Scientist: The target is the hypervirulence associated protein TUDOR domain-containing protein: MTDGEKSLKKGDKVTWRSHGEDVHGTVQQKITKRTEAAGRTVAASPDDPQYRVKSDKSGRDAVHKPGALRHD

The starting antibody Fv, numbered sequentially along each chain: VH: QVQLVQSGGEVKKPGASVKVSCKASGYTFTNDEVSWVRQAPGQGLEWMGWILTDSDKTKYAQKVQGRVSMTIDTHTSTANMELRSLRSDDTAVYYCAKQKQADGEIDDDDDLYVWGQGTTVTVSS VL: DVVMTQSPLSLPVTLGQPASISCRSSQSLLDDDGDALLSWFQQRPGQSPRRLIYKVSDRASGVPDRFSGSGSGTDFTLKISRVEAEDVGVYYCMQMTHEPDTFGGGTKVEIK

The two are predicted to dock like this:
Amino acid sequence: MTDGEKSLKKGDKVTWRSHGEDVHGTVQQKITKRTEAAGRTVAASPDDPQYRVKSDKSGRDAVHKPGALRHD
Amino acid sequence: QVQLVQSGGEVKKPGASVKVSCKASGYTFTNDEVSWVRQAPGQGLEWMGWILTDSDKTKYAQKVQGRVSMTIDTHTSTANMELRSLRSDDTAVYYCAKQKQADGEIDDDDDLYVWGQGTTVTVSS
Amino acid sequence: DVVMTQSPLSLPVTLGQPASISCRSSQSLLDDDGDALLSWFQQRPGQSPRRLIYKVSDRASGVPDRFSGSGSGTDFTLKISRVEAEDVGVYYCMQMTHEPDTFGGGTKVEIK
Repeated sequence: MTDGEKSLKKGDKVTWRSHGEDVHGTVQQKITKRTEAAGRTVAASPDDPQYRVKSDKSGRDAVHKPGALRHD
Repeated sequence: QVQLVQSGGEVKKPGASVKVSCKASGYTFTNDEVSWVRQAPGQGLEWMGWILTDSDKTKYAQKVQGRVSMTIDTHTSTANMELRSLRSDDTAVYYCAKQKQADGEIDDDDDLYVWGQGTTVTVSS
Repeated sequence: DVVMTQSPLSLPVTLGQPASISCRSSQSLLDDDGDALLSWFQQRPGQSPRRLIYKVSDRASGVPDRFSGSGSGTDFTLKISRVEAEDVGVYYCMQMTHEPDTFGGGTKVEIK
């Protein structure tokens, strides 16, 4: 399996690190342009996408690059 | 707590260069956009450009294109802006601004958009 | 470059009363997703700017709910429902839909 085969889509369950702990959540959106999401500027592009994810526990959004997200 | 601390004010002659530094602490350098904004005396805010910490990709305002260089030193968590071939109308307070990563779990009452204290650059002959 | 025009340039206000600041763009700020990337900043006397509003109407963290933003396309408004003494300063709109990012000229809010 190559890294390119781990592309994410809306509804995928993922895990990321926050303040030394694993956070579980769900992919909400693939972002491929410079925009604002989760209270910050997201400097994404088609070649460097980022993903808006929502914590299952808190319901809060974050935006992460694919390398920071693990498939559950 | 996130802080952006900028280098001290400078007085320069026309034709010289200035380098303004902006050091961050308490902040993760992933997915960061660092913006530079200046404000001439008695004037409004003028965007100068941004740099991405991960890739060193930059975008500069047309007015300063060719005279400005923005860099990131990840070892020291420092953004630098160099403006060359200074003119008297480059006299301004120069600000860096940076956005921290929202991680989706902790409710943070602080705004994610942080500004440095400003660095006064005076260009006079 | 997109020109951002603010009005009024100076806005004397009475404490406790509403205030309204206008910002117009020289071209539409709607992106392909139907979002407008329009922010409002406050600069109190002697201080660095701080963000109040992003994406037209979303309040930044820690900003009191007396601040609200609205608008679409080319016309945008910042409202303060009840002006307080700490609201004195210069307010700037900024767009980032079209490169390069551009600021409005500012609106000075002062207590009369």

Colleague: All structures and binding outcomes here are computer predictions, not measurements.

Scientist: Does the first trial, heavy-chain E33M in CDR-H1, improve affinity?

Colleague: Yes, predicted affinity improves. Glu33 forms a salt bridge with the target's Arg34 and touches its Thr41. Methionine gives up the bridge and lies against both, so a flexible nonpolar side chain may suit this spot better than a charge. The mutation enters the working design.

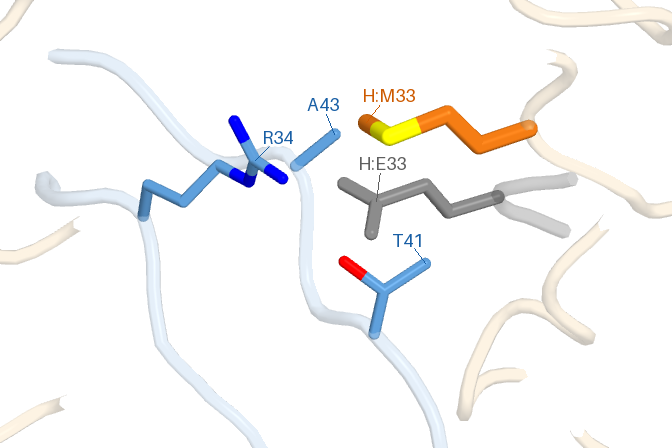
Heavy-chain E33M beside target Arg34, Thr41 and Ala43, with the old side chain gray, the new one orange and target residues blue. Each close-up shows one of several predicted models, with close polar atoms joined by dashes; the discussion ignores those that don't recur across predictions.

Scientist: Judge heavy-chain K100E, in CDR-H3. Does binding drop?

Colleague: No, predicted binding holds steady. Like lysine, glutamate rests against the target's Arg40 and makes a backbone hydrogen bond with its Thr41. It adds a salt bridge to Arg40, but exposed charge pairs often gain little over contact with water. The working design keeps Lys100.

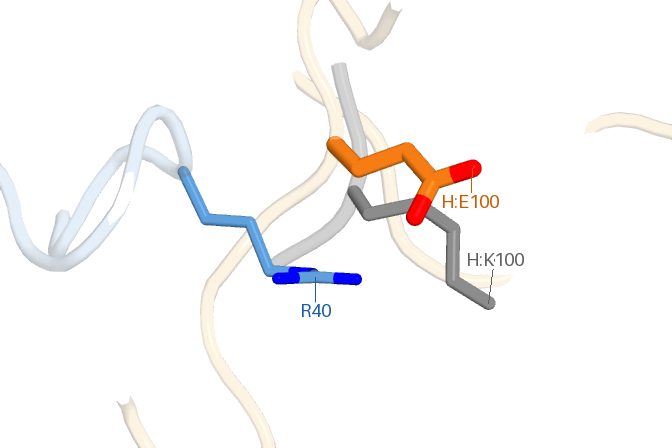
Heavy-chain K100E beside target Arg40.

Scientist: Is heavy-chain G104L/L112I with light-chain Y54W bad news?

Colleague: Yes, modelled binding suffers badly. In CDR-H3, Leu104 gains contact with the target's Arg40 and Val63, but Ile112 largely loses leucine's hold on target Gly39 and Arg40. Light-chain Trp54, in the framework, loses tyrosine's hydrogen bond to the Gly39 backbone. The blame can't be divided among them.

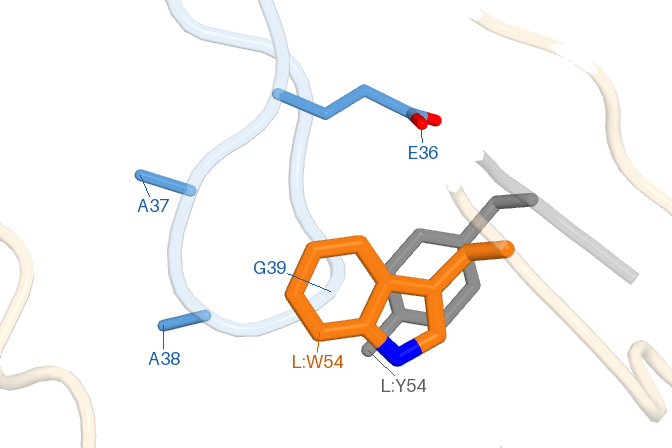
Light-chain Y54W beside target Glu36, Ala37, Ala38 and Gly39.

Scientist: What follows from heavy-chain Q101N/L112F with light-chain S39P?

Colleague: Decline, and a steep one in the prediction. Asn101 in CDR-H3 adds a hydrogen bond to the target's Ala43 backbone, but Phe112 loses leucine's contacts with target Gly39 and Arg40. In CDR-L1, Pro39 gives up serine's faint contact with target Glu36.

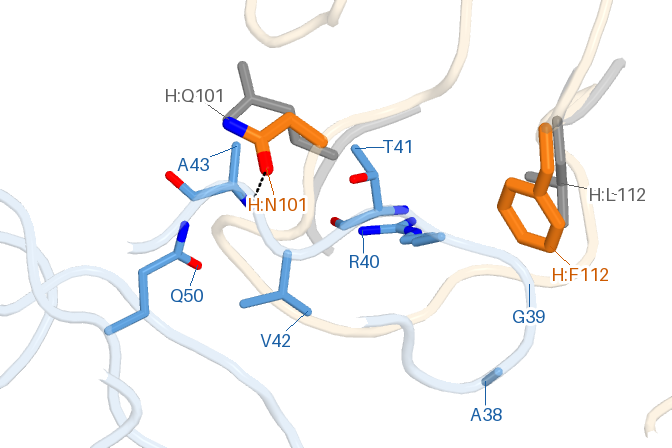
Heavy-chain Q101N/L112F beside the target stretch from Ala38 to Ala43, and Gln50.

Scientist: True or false: heavy-chain Q101W/I106H with light-chain M96D binds less well than the working design.

Colleague: True, it is predicted to bind far less well, and no reliable bound structure emerges. Light-chain Met96 in CDR-L3 ordinarily touches the target's Glu36, which might repel an aspartate. Tryptophan may also be too bulky where heavy-chain Gln101 meets target Thr41.

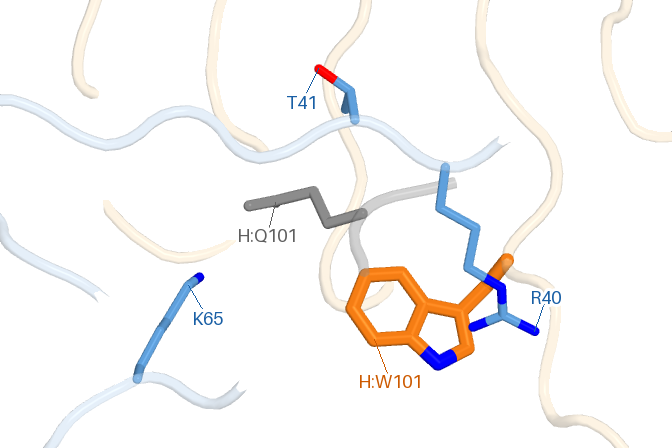
Heavy-chain Q101W, laid onto the earlier design's pose, near target Arg40, Thr41 and Lys65.

Scientist: Is binding lower or higher after heavy-chain D103T?

Colleague: Much lower, as computed. Asp103 in CDR-H3 lies against the target's His64 and Lys65 and forms a salt bridge with the lysine. Neutral threonine only grazes target Gln50 and Val63. Since this is a lone mutation, it suggests that an acid is valuable here.

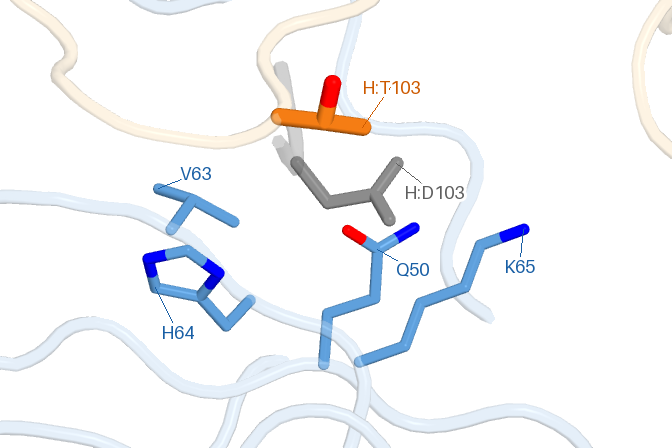
Heavy-chain D103T beside target Gln50, Val63, His64 and Lys65.

Scientist: Does heavy-chain Q101N improve affinity by itself?

Colleague: No, predicted affinity drops sharply. The shorter amide keeps glutamine's contact with the target's Thr41 and adds hydrogen bonds to target Gln50 and the Ala43 backbone, so the contacts don't explain the loss. This mutation alone could account for the earlier decline with L112F and S39P.

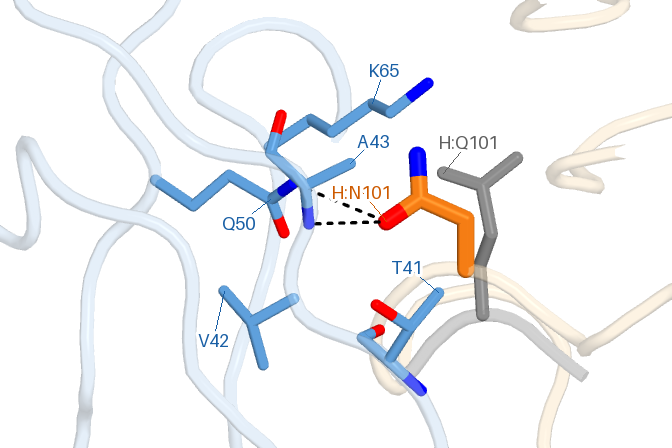
Heavy-chain Q101N beside target Thr41, Val42, Ala43, Gln50 and Lys65.

Scientist: Does binding drop with heavy-chain M33Q/D103Y and light-chain M96K?

Colleague: Yes, it drops heavily in the prediction, leaving no trustworthy arrangement to inspect. The variant replaces the methionines that touch the target's Arg34, Thr41 and Glu36, and removes the acid paired with its Lys65. Any of these could contribute.

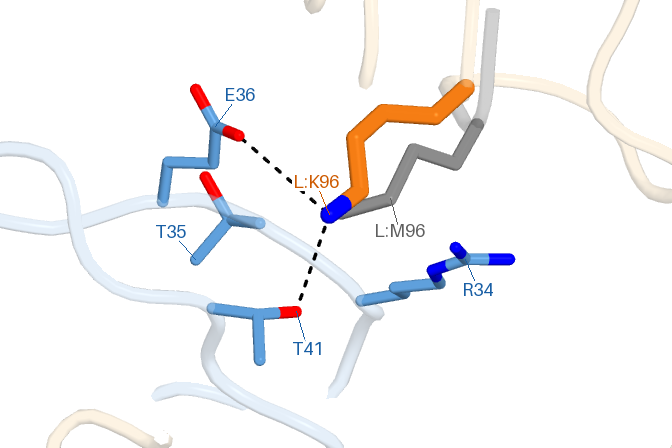
Light-chain M96K beside target Arg34, Thr35, Glu36 and Thr41.

Scientist: Is heavy-chain A102V/D103T/E105H bad for binding?

Colleague: Yes, predicted binding suffers greatly, and the placement is uncertain. In the working design, Ala102 makes a backbone hydrogen bond with the target's Thr41 and touches its Val63, while Glu105 reaches target Ser18 and His19. D103T is already costly alone, so we learn little about the other two.

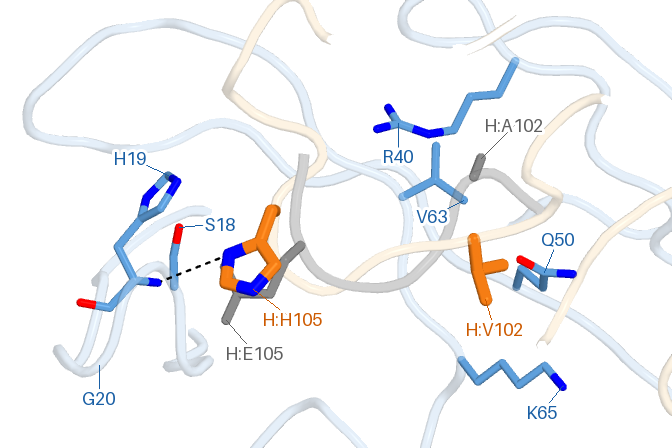
Heavy-chain A102V/E105H among target residues including Ser18, His19, Arg40 and Val63.

Scientist: Sum up heavy-chain D54G/I106V/D107E.

Colleague: Decline, predicted to be large. Val106 touches the target's Ala38 and Glu107 forms a salt bridge with its Arg60. In CDR-H2, however, Gly54 loses aspartate's bridge to target Lys65, and heavy-chain Lys57 loses its own to target Asp48. Those losses may outweigh the gains.

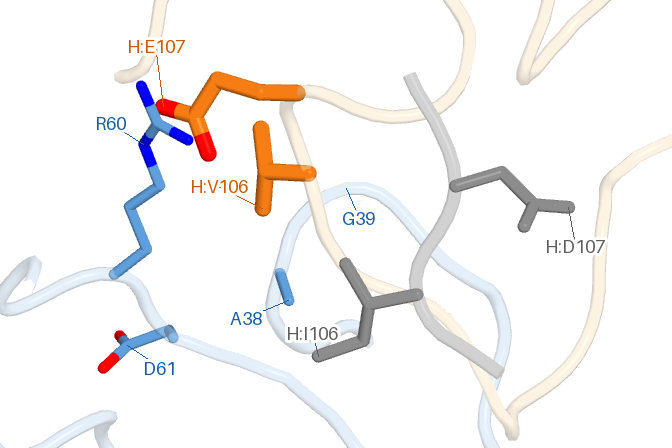
Heavy-chain I106V/D107E near target Ala38, Gly39, Arg60 and Asp61, with the old binder laid onto the new pose.

Scientist: True or false: heavy-chain K57N/K100R/Q101D weakens binding.

Colleague: True, computed binding is far weaker, with no dependable picture of the complex. Asparagine lacks the charge that pairs heavy-chain Lys57 with the target's Asp48, and the other mutations alter residues lying against target Arg40 and Thr41. Their effects can't be separated.

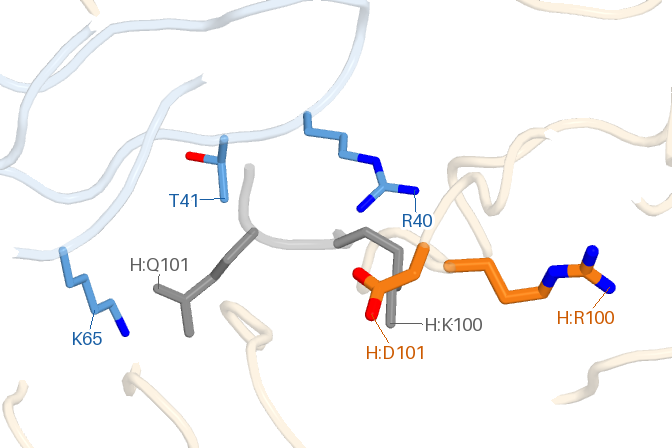
Heavy-chain K100R/Q101D, laid onto the earlier design's pose, near target Arg40, Thr41 and Lys65.

Scientist: Is binding lower or higher with heavy-chain G104P/I106R and light-chain Y54W?

Colleague: Neither; the prediction is essentially the same, though the binder shifts. Heavy-chain Gly104 and Ile106 make only glancing contacts, whereas Pro104 meets the target's Ser55, Arg60 and Ala62, and Arg106 hydrogen-bonds to its His19. That may offset losses such as light-chain Tyr54's hydrogen bond to target Gly39. The working design still carries only E33M.

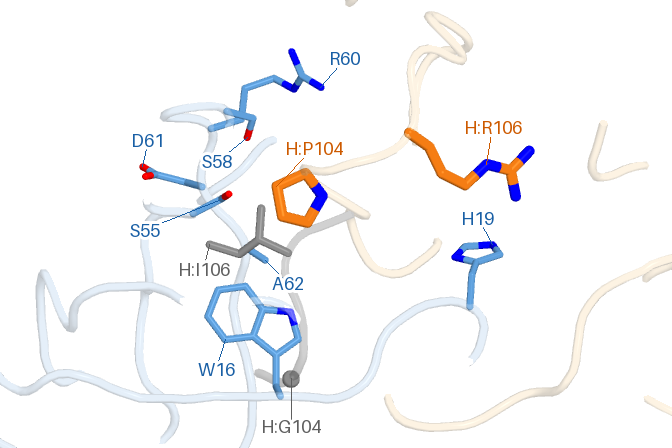
Heavy-chain G104P/I106R near target His19, Ser55, Arg60 and Ala62, with the old binder laid onto the new pose.

Scientist: Does heavy-chain K100E/I106L/D107E improve affinity?

Colleague: Yes, predicted affinity improves, and all three join the working design. Where isoleucine only brushes the target's Arg40, Leu106 nestles against its Ala37, Asp61, Ala62 and Val63, with a backbone hydrogen bond to Asp61. Glu100 forms a salt bridge with Arg40, and the Glu107 backbone hydrogen-bonds to it. K100E is neutral alone, so leucine's fit on this largely nonpolar patch is a plausible cause, though it isn't isolated.

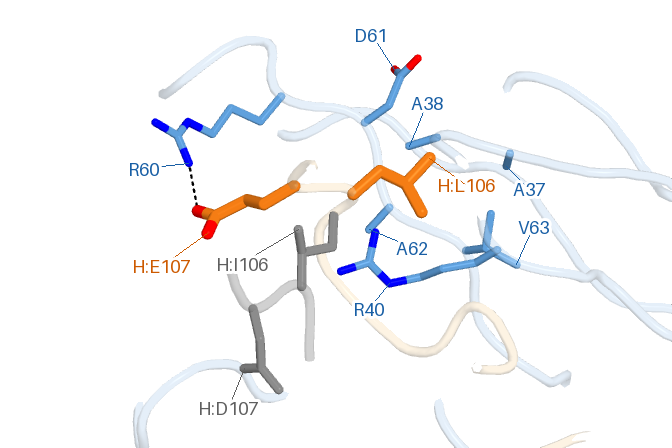
Heavy-chain I106L/D107E near target Ala37, Arg40, Asp61, Ala62 and Val63, with the old binder laid onto the new pose.

Scientist: Judge heavy-chain D103E/D108E with light-chain A60D. Does binding drop?

Colleague: No, modelled binding climbs, and these are carried forward. Asp103 by now only skims the target's Val63 and His64, while the longer glutamate keeps the charge and hydrogen-bonds to His64. Heavy-chain Asn31 also gains a hydrogen bond to target Lys65. Neither heavy-chain Glu108 nor light-chain Asp60, in CDR-L2, makes a lasting contact, but they may still contribute indirectly.

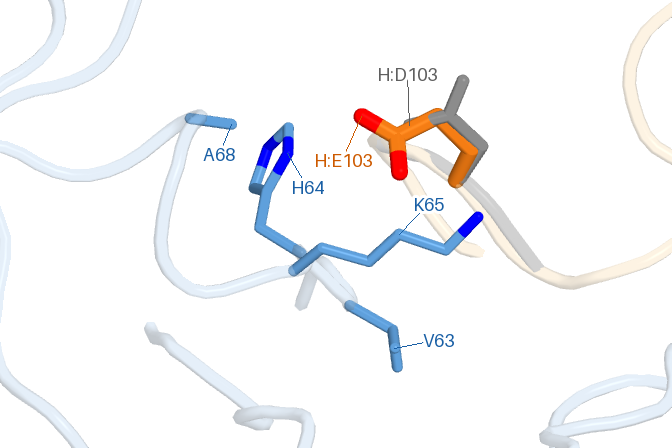
Heavy-chain D103E beside target Val63, His64, Lys65 and Ala68.

Scientist: Is heavy-chain W50Q/G104M with light-chain S39Y bad news?

Colleague: Yes, predicted binding suffers severely. Heavy-chain Gln50 in CDR-H2 and light-chain Tyr39 turn faint contacts into hydrogen bonds with the target's Arg34 and Glu36, and Met104 keeps glycine's backbone bond to target Val63. But heavy-chain Met33 loses Arg34, and heavy-chain Glu103 loses its bond to target His64. The new contacts may come at the expense of established ones.

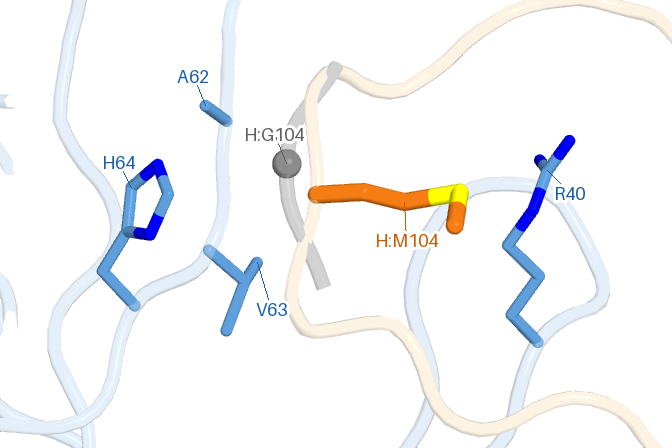
Heavy-chain G104M beside target Arg40, Ala62, Val63 and His64.

Scientist: A verdict on heavy-chain M33L/Q101M/L112N?

Colleague: Decline, according to the prediction. Branched Leu33 keeps the target's Thr41 but misses its Arg34, which methionine reaches. Met101 still touches Thr41, and Asn112 trades contact with target Arg40 for a hydrogen bond to the target's Ala38 backbone. Reduced packing against the two arginines may be the cost.

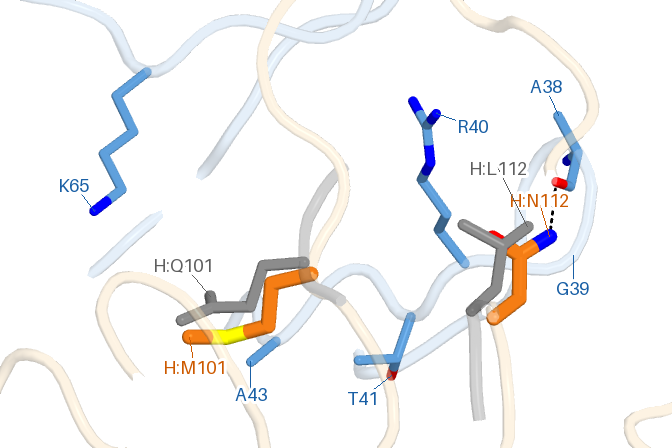
Heavy-chain Q101M/L112N among target residues including Ala38, Gly39, Arg40 and Thr41.

Scientist: True or false: heavy-chain M33E/G104Y/L106D binds less well than the working design.

Colleague: True, far less well as modelled, and the binder moves. Glu33 restores the salt bridge to the target's Arg34, but Tyr104 leaves target Val63 for His19, and Asp106 loses all of leucine's contacts. A charge probably fits poorly on that nonpolar patch, especially beside target Asp61, although reversing E33M could also hurt.

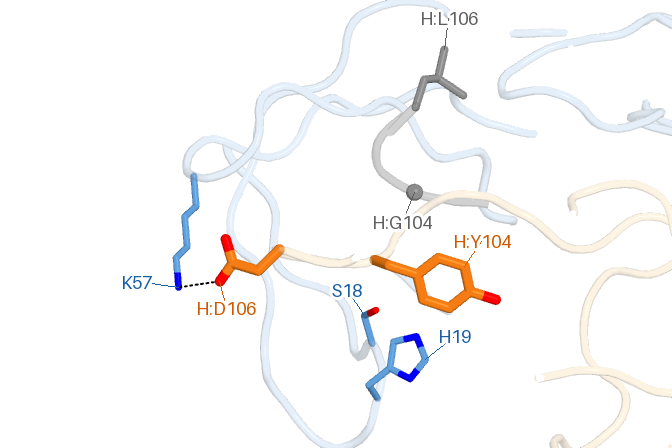
Heavy-chain G104Y/L106D near target Ser18, His19 and Lys57, with the old binder laid onto the new pose.

Scientist: Is binding lower or higher after heavy-chain L52I/Q101D/A102Y?

Colleague: Much lower, in the prediction. Asp101 gains a salt bridge to the target's Lys65 and hydrogen bonds to its Ala43 and Gln50, but leaves Thr41. Ile52 in CDR-H2 loosens leucine's contact with Ala43, and Tyr102 loses alanine's contact with target Val63. As with Q101N, added polar contacts accompany a poorer result.

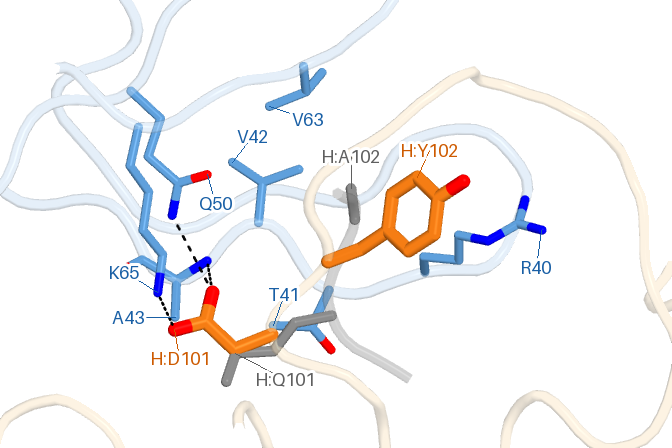
Heavy-chain Q101D/A102Y among target residues including Thr41, Ala43, Gln50, Val63 and Lys65.

Scientist: Which design comes out best overall?

Colleague: The one with heavy-chain E33M/K100E/D103E/I106L/D107E/D108E and light-chain A60D. It is predicted to bind far better than the start, with a confidently modelled interface.

Its sequence is: VH: QVQLVQSGGEVKKPGASVKVSCKASGYTFTNDMVSWVRQAPGQGLEWMGWILTDSDKTKYAQKVQGRVSMTIDTHTSTANMELRSLRSDDTAVYYCAKQEQAEGELEEDDDLYVWGQGTTVTVSS VL: DVVMTQSPLSLPVTLGQPASISCRSSQSLLDDDGDALLSWFQQRPGQSPRRLIYKVSDRDSGVPDRFSGSGSGTDFTLKISRVEAEDVGVYYCMQMTHEPDTFGGGTKVEIK

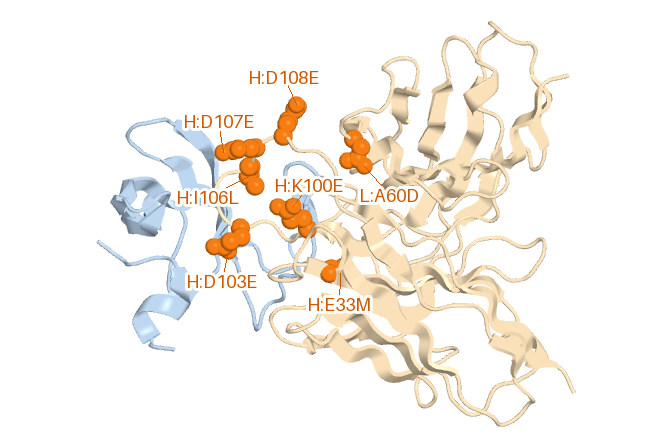
The final complex, with the target pale blue, the binder pale orange and side chains that differ from the start as orange spheres.

Scientist: So what does this target want from a binder?

Colleague: The predictions favor a CDR-H3 that makes backbone hydrogen bonds to the target's Thr41, Asp61 and Val63. On the heavy chain, they favor nonpolar packing: Met33 against target Arg34 and Thr41, Leu106 on the patch around target Ala37 and Val63, and Leu112 by target Gly39 and Arg40. They also favor glutamine at heavy-chain 101 and an acid at 103, near target His64 and Lys65.

Charge pairs surround these contacts. Heavy-chain Asp54, Lys57, Glu100 and Glu105 meet target Lys65, Asp48, Arg40 and Arg60, respectively. Light-chain Asp31 and Asp33 meet target Lys33, while light-chain Arg51 and Asp101 meet target Glu36 and Arg34. Most of these are never tested singly.

The clearest things to avoid are asparagine at heavy-chain 101 and threonine at 103. Aspartate at 106 and replacing Leu112 look risky too, though only in combinations. The predictions give little reason to trade close packing for an extra hydrogen bond or salt bridge.